# Fitting a nanobody to a dinitrogenase cofactor biosynthesis protein

A surface that mixes hydrophobic side chains, exposed backbone and charged groups poses a chemical problem: a binder must cover the oily parts while compensating the polar ones for the water it displaces. The site here is such a surface, on the dinitrogenase iron-molybdenum cofactor biosynthesis protein of Acidaminococcus fermentans.

Target sequence: MKLAVTYDPKNGEIFQHFGRTEYFKVYDLADGKVQKAEVCSTQGQGHGALVGVLRQLGAEAVICGGIGGGAQEGLKKAGIAFYGGCSGQADQAVEDFLADKLQYQEDIQCDHHGEHHHGECHH

Starting nanobody: EVQLVESGGGLVQPGGSLRLSCAASGFTFRYFDMSWVRQAPGKGLEWIGRIRRNGKTNYNPSLESLVTISRDNSKNTLYLQMNSLRAEDTATYYCAREIYDSSSGFDPGSYYWGQGTTVTVSS

Folding the sequences together gives this model.
Amino acid sequence: MKLAVTYDPKNGEIFQHFGRTEYFKVYDLADGKVQKAEVCSTQGQGHGALVGVLRQLGAEAVICGGIGGGAQEGLKKAGIAFYGGCSGQADQAVEDFLADKLQYQEDIQCDHHGEHHHGECHH
Amino acid sequence: EVQLVESGGGLVQPGGSLRLSCAASGFTFRYFDMSWVRQAPGKGLEWIGRIRRNGKTNYNPSLESLVTISRDNSKNTLYLQMNSLRAEDTATYYCAREIYDSSSGFDPGSYYWGQGTTVTVSS
């Protein structure tokens, strides 16, 4: 399985803005372990193109921080699972995923929770 | 290409038992949470339960005593065991792969869907 993380190579942390990430760290998972990991550039592509980058990388899932509704819909259409609202070290988040204890925001379909003036989830 | 193919549906008498299977392909099955969902004729979708990649289960409280979800990662197969079936359990039963975890319960957009198998409970 290939699991991608939005990645800040300066500190090894999960990059918090999905649409602005300049890198993914892509982990090859097998036998309950990380077999290898590789830092991949998005090559300056942003927002609507990032789902395409993940498809080209063969990612089946992505760990990220904040993620907007358009990106969420793109991931759903591509069949790429996503775990949003994550923070901290990317390598640790992947180990937590493998142990089934990754901390993530379970209901992020609306970054718009509590945003009555902007959100599609309310009115 | 992600494929989910349900089988084991058919006609069963009230009080009977039935085991449904879902053959998964086109993704690394062991790393994904899986769900069963049903739709009775003329009704909305009803979430039955899920099984996490670690084997832990969560059930719809109204169905918990009637159903058991299991998985066999070596066969890429999801199972639904149903007991003490009633006429109201007549439905199309769907296997579903979770794209993201929803804390607010059921969201059809959070899943990749199978084709469904029909169960008819009738004398």

All structures and effects of sequence changes are computed predictions, not measurements. Residues are numbered sequentially along each chain, without an antibody numbering scheme. Each candidate is made from, and compared with, the baseline, meaning the best design so far.

## 1. T28R and Y31F

In the binder's first recognition loop, CDR1, T28 rests on target M1 and hydrogen-bonds to target E60, while Y31 lies against target M1 and L29. Computed binding goes down sharply. No reliable pose emerges, so the cause is uncertain, although both replacements remove a hydroxyl and arginine adds bulk. The starting design remains the baseline.

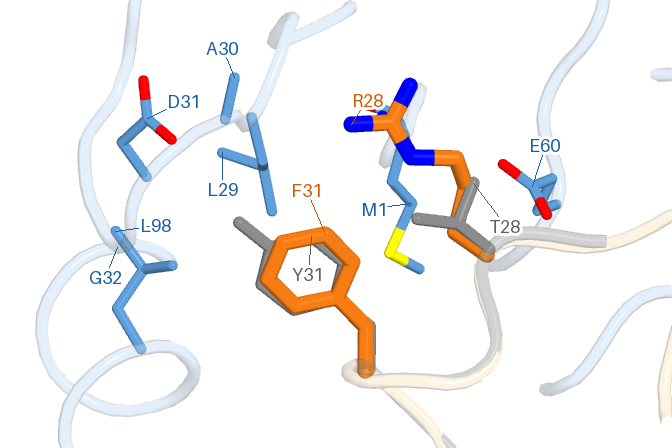
Y31F and T28R are laid onto the earlier pose near target M1, L29 and E60, with old side chains gray, new ones orange and target residues blue. The close-ups each come from a single predicted structure, whose polar contacts are dashed; the description keeps to bonds found in a majority of the models.

## 2. F32Y, D101L and S103W

Binder F32, in CDR1, sits against target M1, E60 and A81. In CDR3, D101 hydrogen-bonds to target Y104, and both D101 and S103 touch target E106. This candidate is predicted to bind far worse and cannot be placed with confidence. All three side chains grow, so crowding is plausible, but none can be singled out.

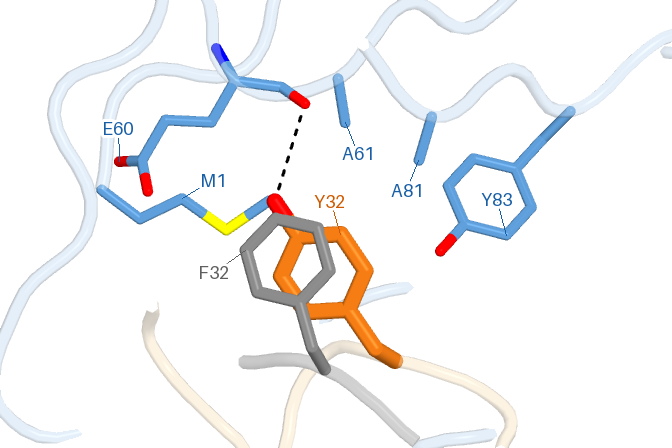
F32Y is shown with target M1, E60 and A81.

## 3. Y31V and R97N

Binder Y31 covers target M1 and L29, and R97 in CDR3 donates a hydrogen bond to the backbone of target G79. Computed binding goes down, and the pose is uncertain. The shorter replacements may fail to reach these partners.

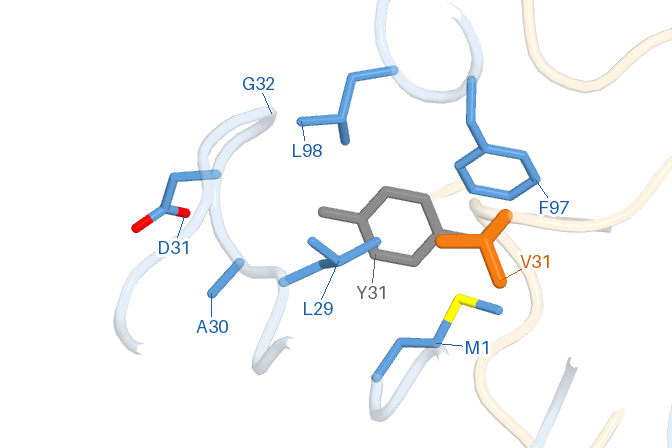
Y31V is laid onto the earlier pose beside target M1, L29 and F97.

## 4. F32W and G109R

Binder F32 contacts target M1, E60 and A81, whereas G109 in CDR3 only grazes target K76. The pair is predicted to bind much worse, with no dependable pose. Tryptophan may be too large, or arginine may repel the lysine and restrict the loop.

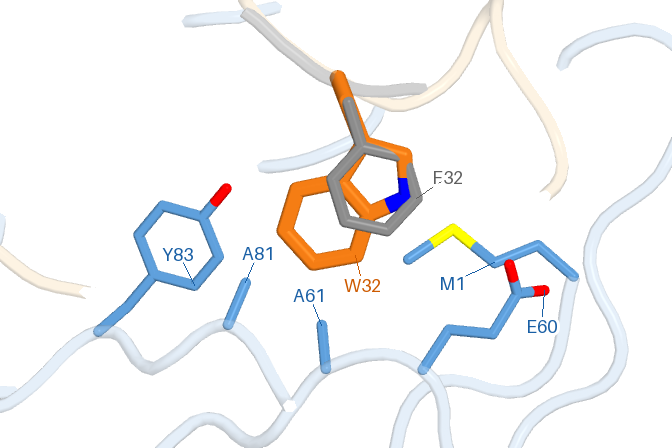
F32W is overlaid on the earlier pose near target M1, E60 and A81.

## 5. Y100G, D101S and Y111F

In CDR3, Y100 leans on target K76 and F82. Binder D101 hydrogen-bonds to target Y104 but lies near target E106, another negative charge. Binder Y111 has no lasting contact.

Computed binding goes up, and all three replacements enter the baseline. The pose shifts: binder G100 makes only glancing contacts, and F111 still has no steady partner. Binder S101 hydrogen-bonds to the target backbone at F82, G84, Q105 and D107 and nestles against target F82 and I108. Shedding a bulky ring and a repulsive charge may together let the loop settle closer.

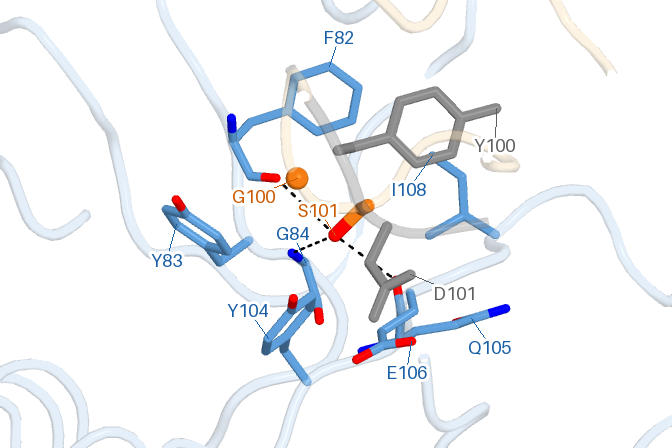
D101S and Y100G appear near target F82, G84 and E106, with the old binder laid onto the new pose.

## 6. R30N and Y112D

Binder R30, in CDR1, has no stable contact, while Y112 in CDR3 touches target G79 and hydrogen-bonds to its backbone. Computed binding is essentially unchanged, so the baseline stays. In a shifted pose, binder D112 scarcely reaches target G79, and binder S101 trades packing against target F82 for Y104. The tyrosine's contacts appear dispensable in this setting.

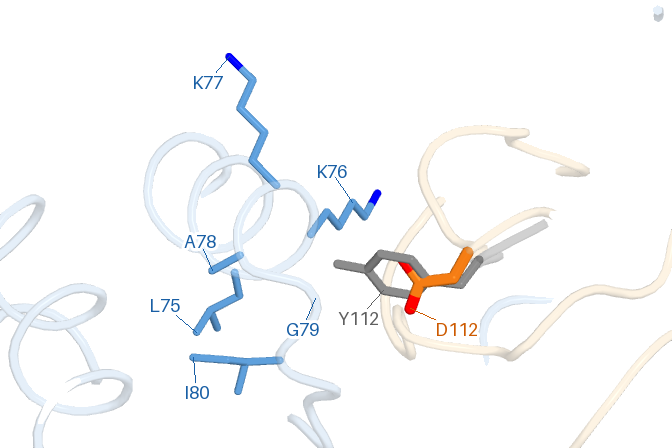
Y112D is shown beside target K76 and G79.

## 7. Y31H, F32L and R52A

In the baseline, binder Y31 touches target M1, L29, F97 and L98 and hydrogen-bonds to the backbone of target G32. Binder F32 meets target M1, E60 and A81, and R52 in CDR2 forms a salt bridge with target D100. Computed binding goes down steeply, leaving no trustworthy pose. Giving up hydrophobic coverage and a charge pair at once is a possible cause.

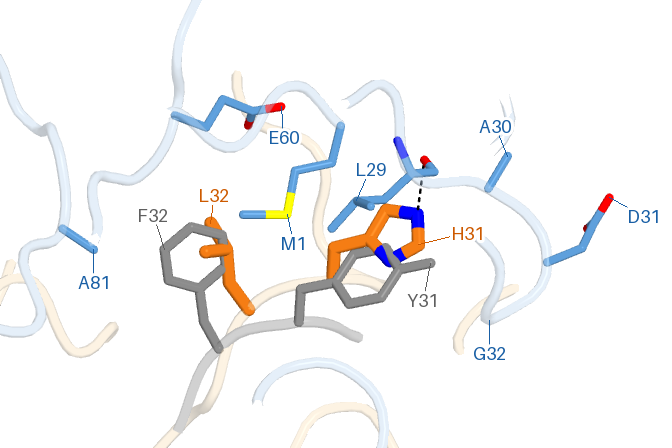
Y31H and F32L are shown with target M1, L29, E60 and A81.

## 8. N54G and S104H

N54 in CDR2 touches and hydrogen-bonds to target D100, while S104 in CDR3 only brushes target H123. The candidate is predicted to bind far better and becomes the baseline.

Binder G54 now bonds to target D100 through its backbone, and binder R52 gains a hydrogen bond to that aspartate's main chain. The backbone of binder H104 bonds to target D107. Glycine permits turns that other residues resist and may help CDR2 wrap around the aspartate, though the two replacements are not separated here.

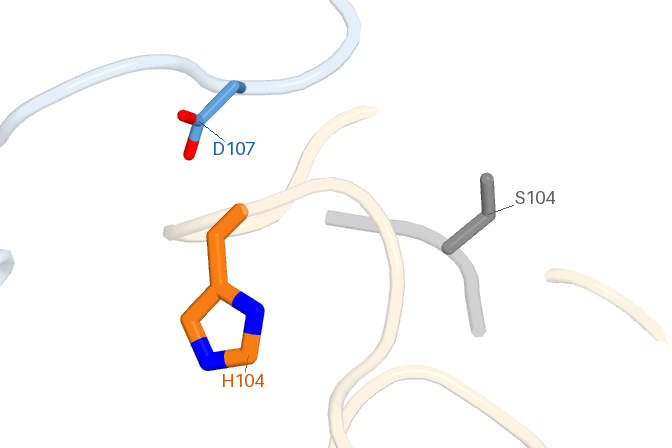
S104H appears beside target D107, with the old binder laid onto the new pose.

## 9. G54M, S101K and H104R

The backbones of binder G54 and H104 bond to target D100 and D107, respectively, and binder S101 bonds to the target backbone at F82, G84 and Q105. Computed binding goes down a long way.

Binder M54 touches target D100 without the hydrogen bond, and K101 and R104 hardly engage. Binder S102 also loses its backbone pairing with target E106. The long side chains may push both loops out of hydrogen-bonding range.

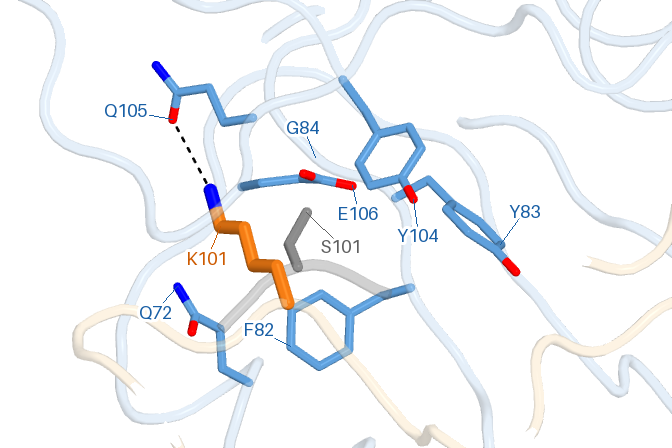
S101K is shown among target F82, G84 and Q105.

## 10. S101D and H104S

Both replacements restore starting residues, where binder S101 holds the target backbone around F82 and binder H104 bonds to target D107. The result is predicted to bind far worse.

Binder D101 only skims target F82 and E106, and S104 has no steady partner. Target E106 loses its salt bridge with binder R50 and its backbone pairing with binder S102. Repulsion between the aspartate and this glutamate is a reasonable inference, though the other reversion may contribute.

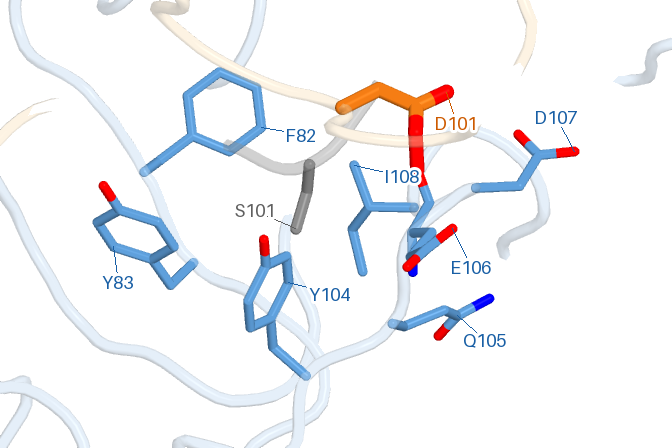
S101D is shown with target F82, Y104 and E106.

## 11. F32A, E98A and S102T

Binder F32 rests on target M1, E60 and A81. In CDR3, E98 has no consistent contact, and S102 pairs its backbone with target E106 and I108. Computed binding goes down markedly.

The pose moves, binder A32 loses contact, and A98 just reaches target A81. Binder T102 keeps only the pairing with target E106, while binder S101 loses its pairing with target F82. New bonds from binder D107 and S110 to target K76 apparently cannot offset the loosening of both loops.

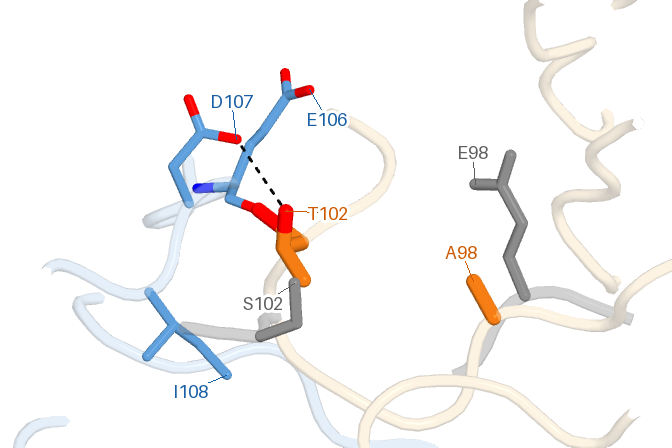
S102T and E98A are shown with target E106, D107 and I108.

## 12. F32L and S101L

Binder F32 covers target M1, E60 and A81, and S101 bonds to the target backbone at F82, G84 and Q105. Computed binding holds roughly level, and the baseline is kept.

Binder L32 retains contact with target M1, and L101 lies against target Q105 and E106. Binder D107 and S110 gain bonds to target K76, perhaps compensating for those lost. In this combination, neither the aromatic ring nor the serine is indispensable.

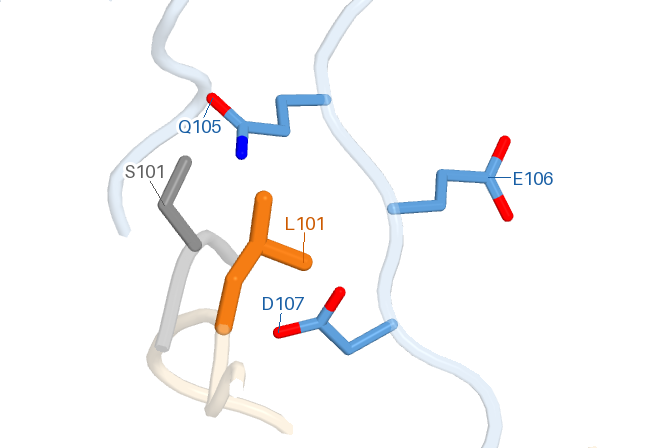
S101L appears near target Q105 and E106, with the old binder laid onto the new pose.

## 13. T28E and S102G

Binder T28 bonds to target E60 through both side chain and backbone, and binder S102 pairs with target E106 and I108. The candidate is predicted to bind about equally well and is not carried forward.

Binder E28 keeps the backbone bond and its contact with target M1, while G102 only lightly touches target K76 and E106. Position 28 may tolerate an acid because its remaining hydrogen bond needs no particular side chain.

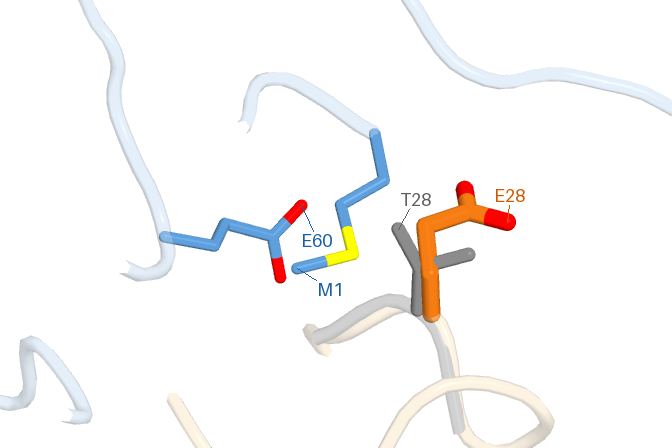
T28E is shown beside target M1 and E60.

## 14. G100Y and S101D

Binder G100 makes faint contacts around target F82, and S101 hydrogen-bonds to the nearby target backbone. With the starting residues restored, computed binding goes down heavily.

Binder Y100 returns to target K76 and F82, and D101 to target Y104, but the serine's bonds disappear, as does the salt bridge from binder R50 to target E106. Since binder F111 remains, this suggests that the gain in candidate 5 comes from positions 100 and 101.

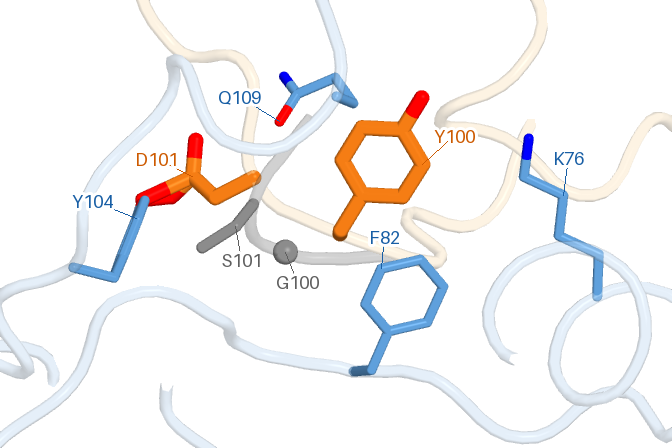
S101D and G100Y appear near target K76, F82 and Y104, with the old binder laid onto the new pose.

## 15. R53Y and I99W

R53 in CDR2 forms a salt bridge with target D100 and bonds to the backbone of target F97. I99 in CDR3 touches target K76 and pairs with the backbone of target F82. This candidate is predicted to bind worse.

Binder Y53 preserves the arginine's contacts except the salt bridge, and W99 adds contact with target G79 and I80. The lost charge pair may outweigh the extra packing, or the tryptophan may itself fit awkwardly.

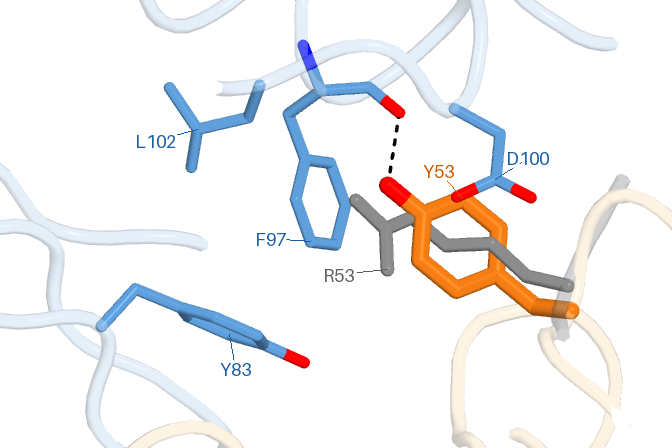
R53Y is shown with target F97 and D100.

## 16. I99D and S102G

Binder I99 lies against target K76 and pairs with target F82, while binder S102 pairs with target E106 and I108. Computed binding goes up, making this the baseline.

Binder D99 keeps the backbone pairing and now touches target A81, and the backbone of G102 bonds to target K76. Because S102G brings no gain alongside T28E, the benefit probably involves I99D or the combination. An acid may suit the nearby lysine, although no salt bridge between them appears.

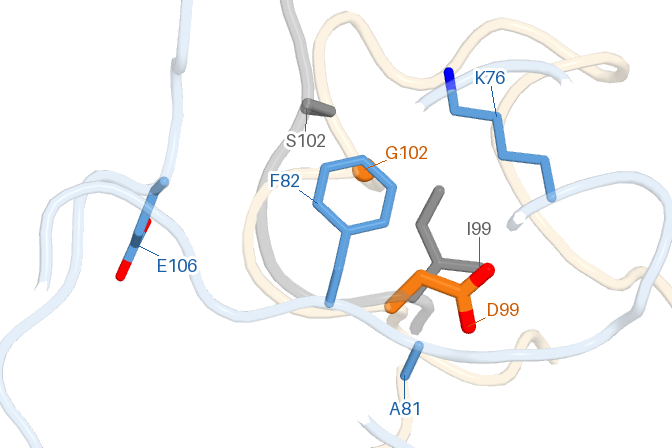
I99D and S102G are shown with target K76, A81, F82 and E106.

## The resulting design and what the target favors

Candidate 16 is the best overall and is predicted to bind far better than the start, with a confidently modelled interface. It carries N54G, I99D, Y100G, D101S, S102G, S104H and Y111F.

Final sequence: EVQLVESGGGLVQPGGSLRLSCAASGFTFRYFDMSWVRQAPGKGLEWIGRIRRGGKTNYNPSLESLVTISRDNSKNTLYLQMNSLRAEDTATYYCAREDGSGSHGFDPGSFYWGQGTTVTVSS

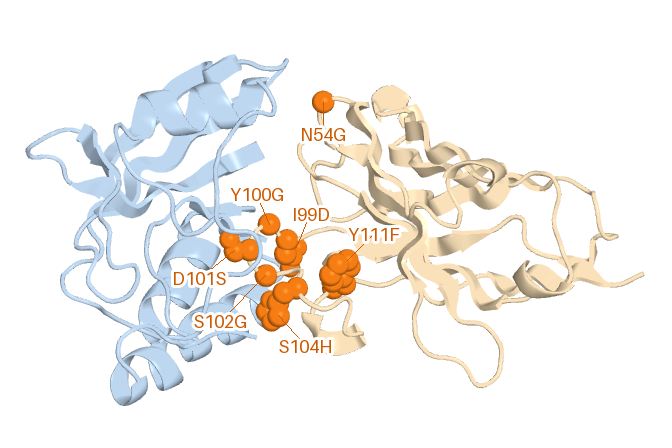
The whole final complex shows the target in pale blue and the binder in pale orange, with side chains that differ from the start as orange spheres.

In CDR1, the predictions favor hydrophobic cover over target M1 and its neighbors, supplied by binder Y31 and F32. Every candidate replacing Y31 fares worse, though always with other replacements present. Position 32 accepts leucine in one combination, whereas candidates with alanine, tyrosine or tryptophan there lose computed binding.

In CDR2, they favor positive charge and a close backbone approach to target D100, through binder R52, R53 and G54. Candidates that remove either arginine are predicted to bind worse.

In CDR3, they favor hydrogen bonds to the target backbone, from binder R97 to target G79 and from binder D99 and S101 around target F82, with glycines at binder positions 100 and 102. The bond from binder H104 appears optional, since the best design lacks it. At binder position 101, the predictions favor an uncharged side chain: serine serves best and leucine is tolerated alongside F32L, while aspartate and lysine accompany large computed losses and are the choices to avoid.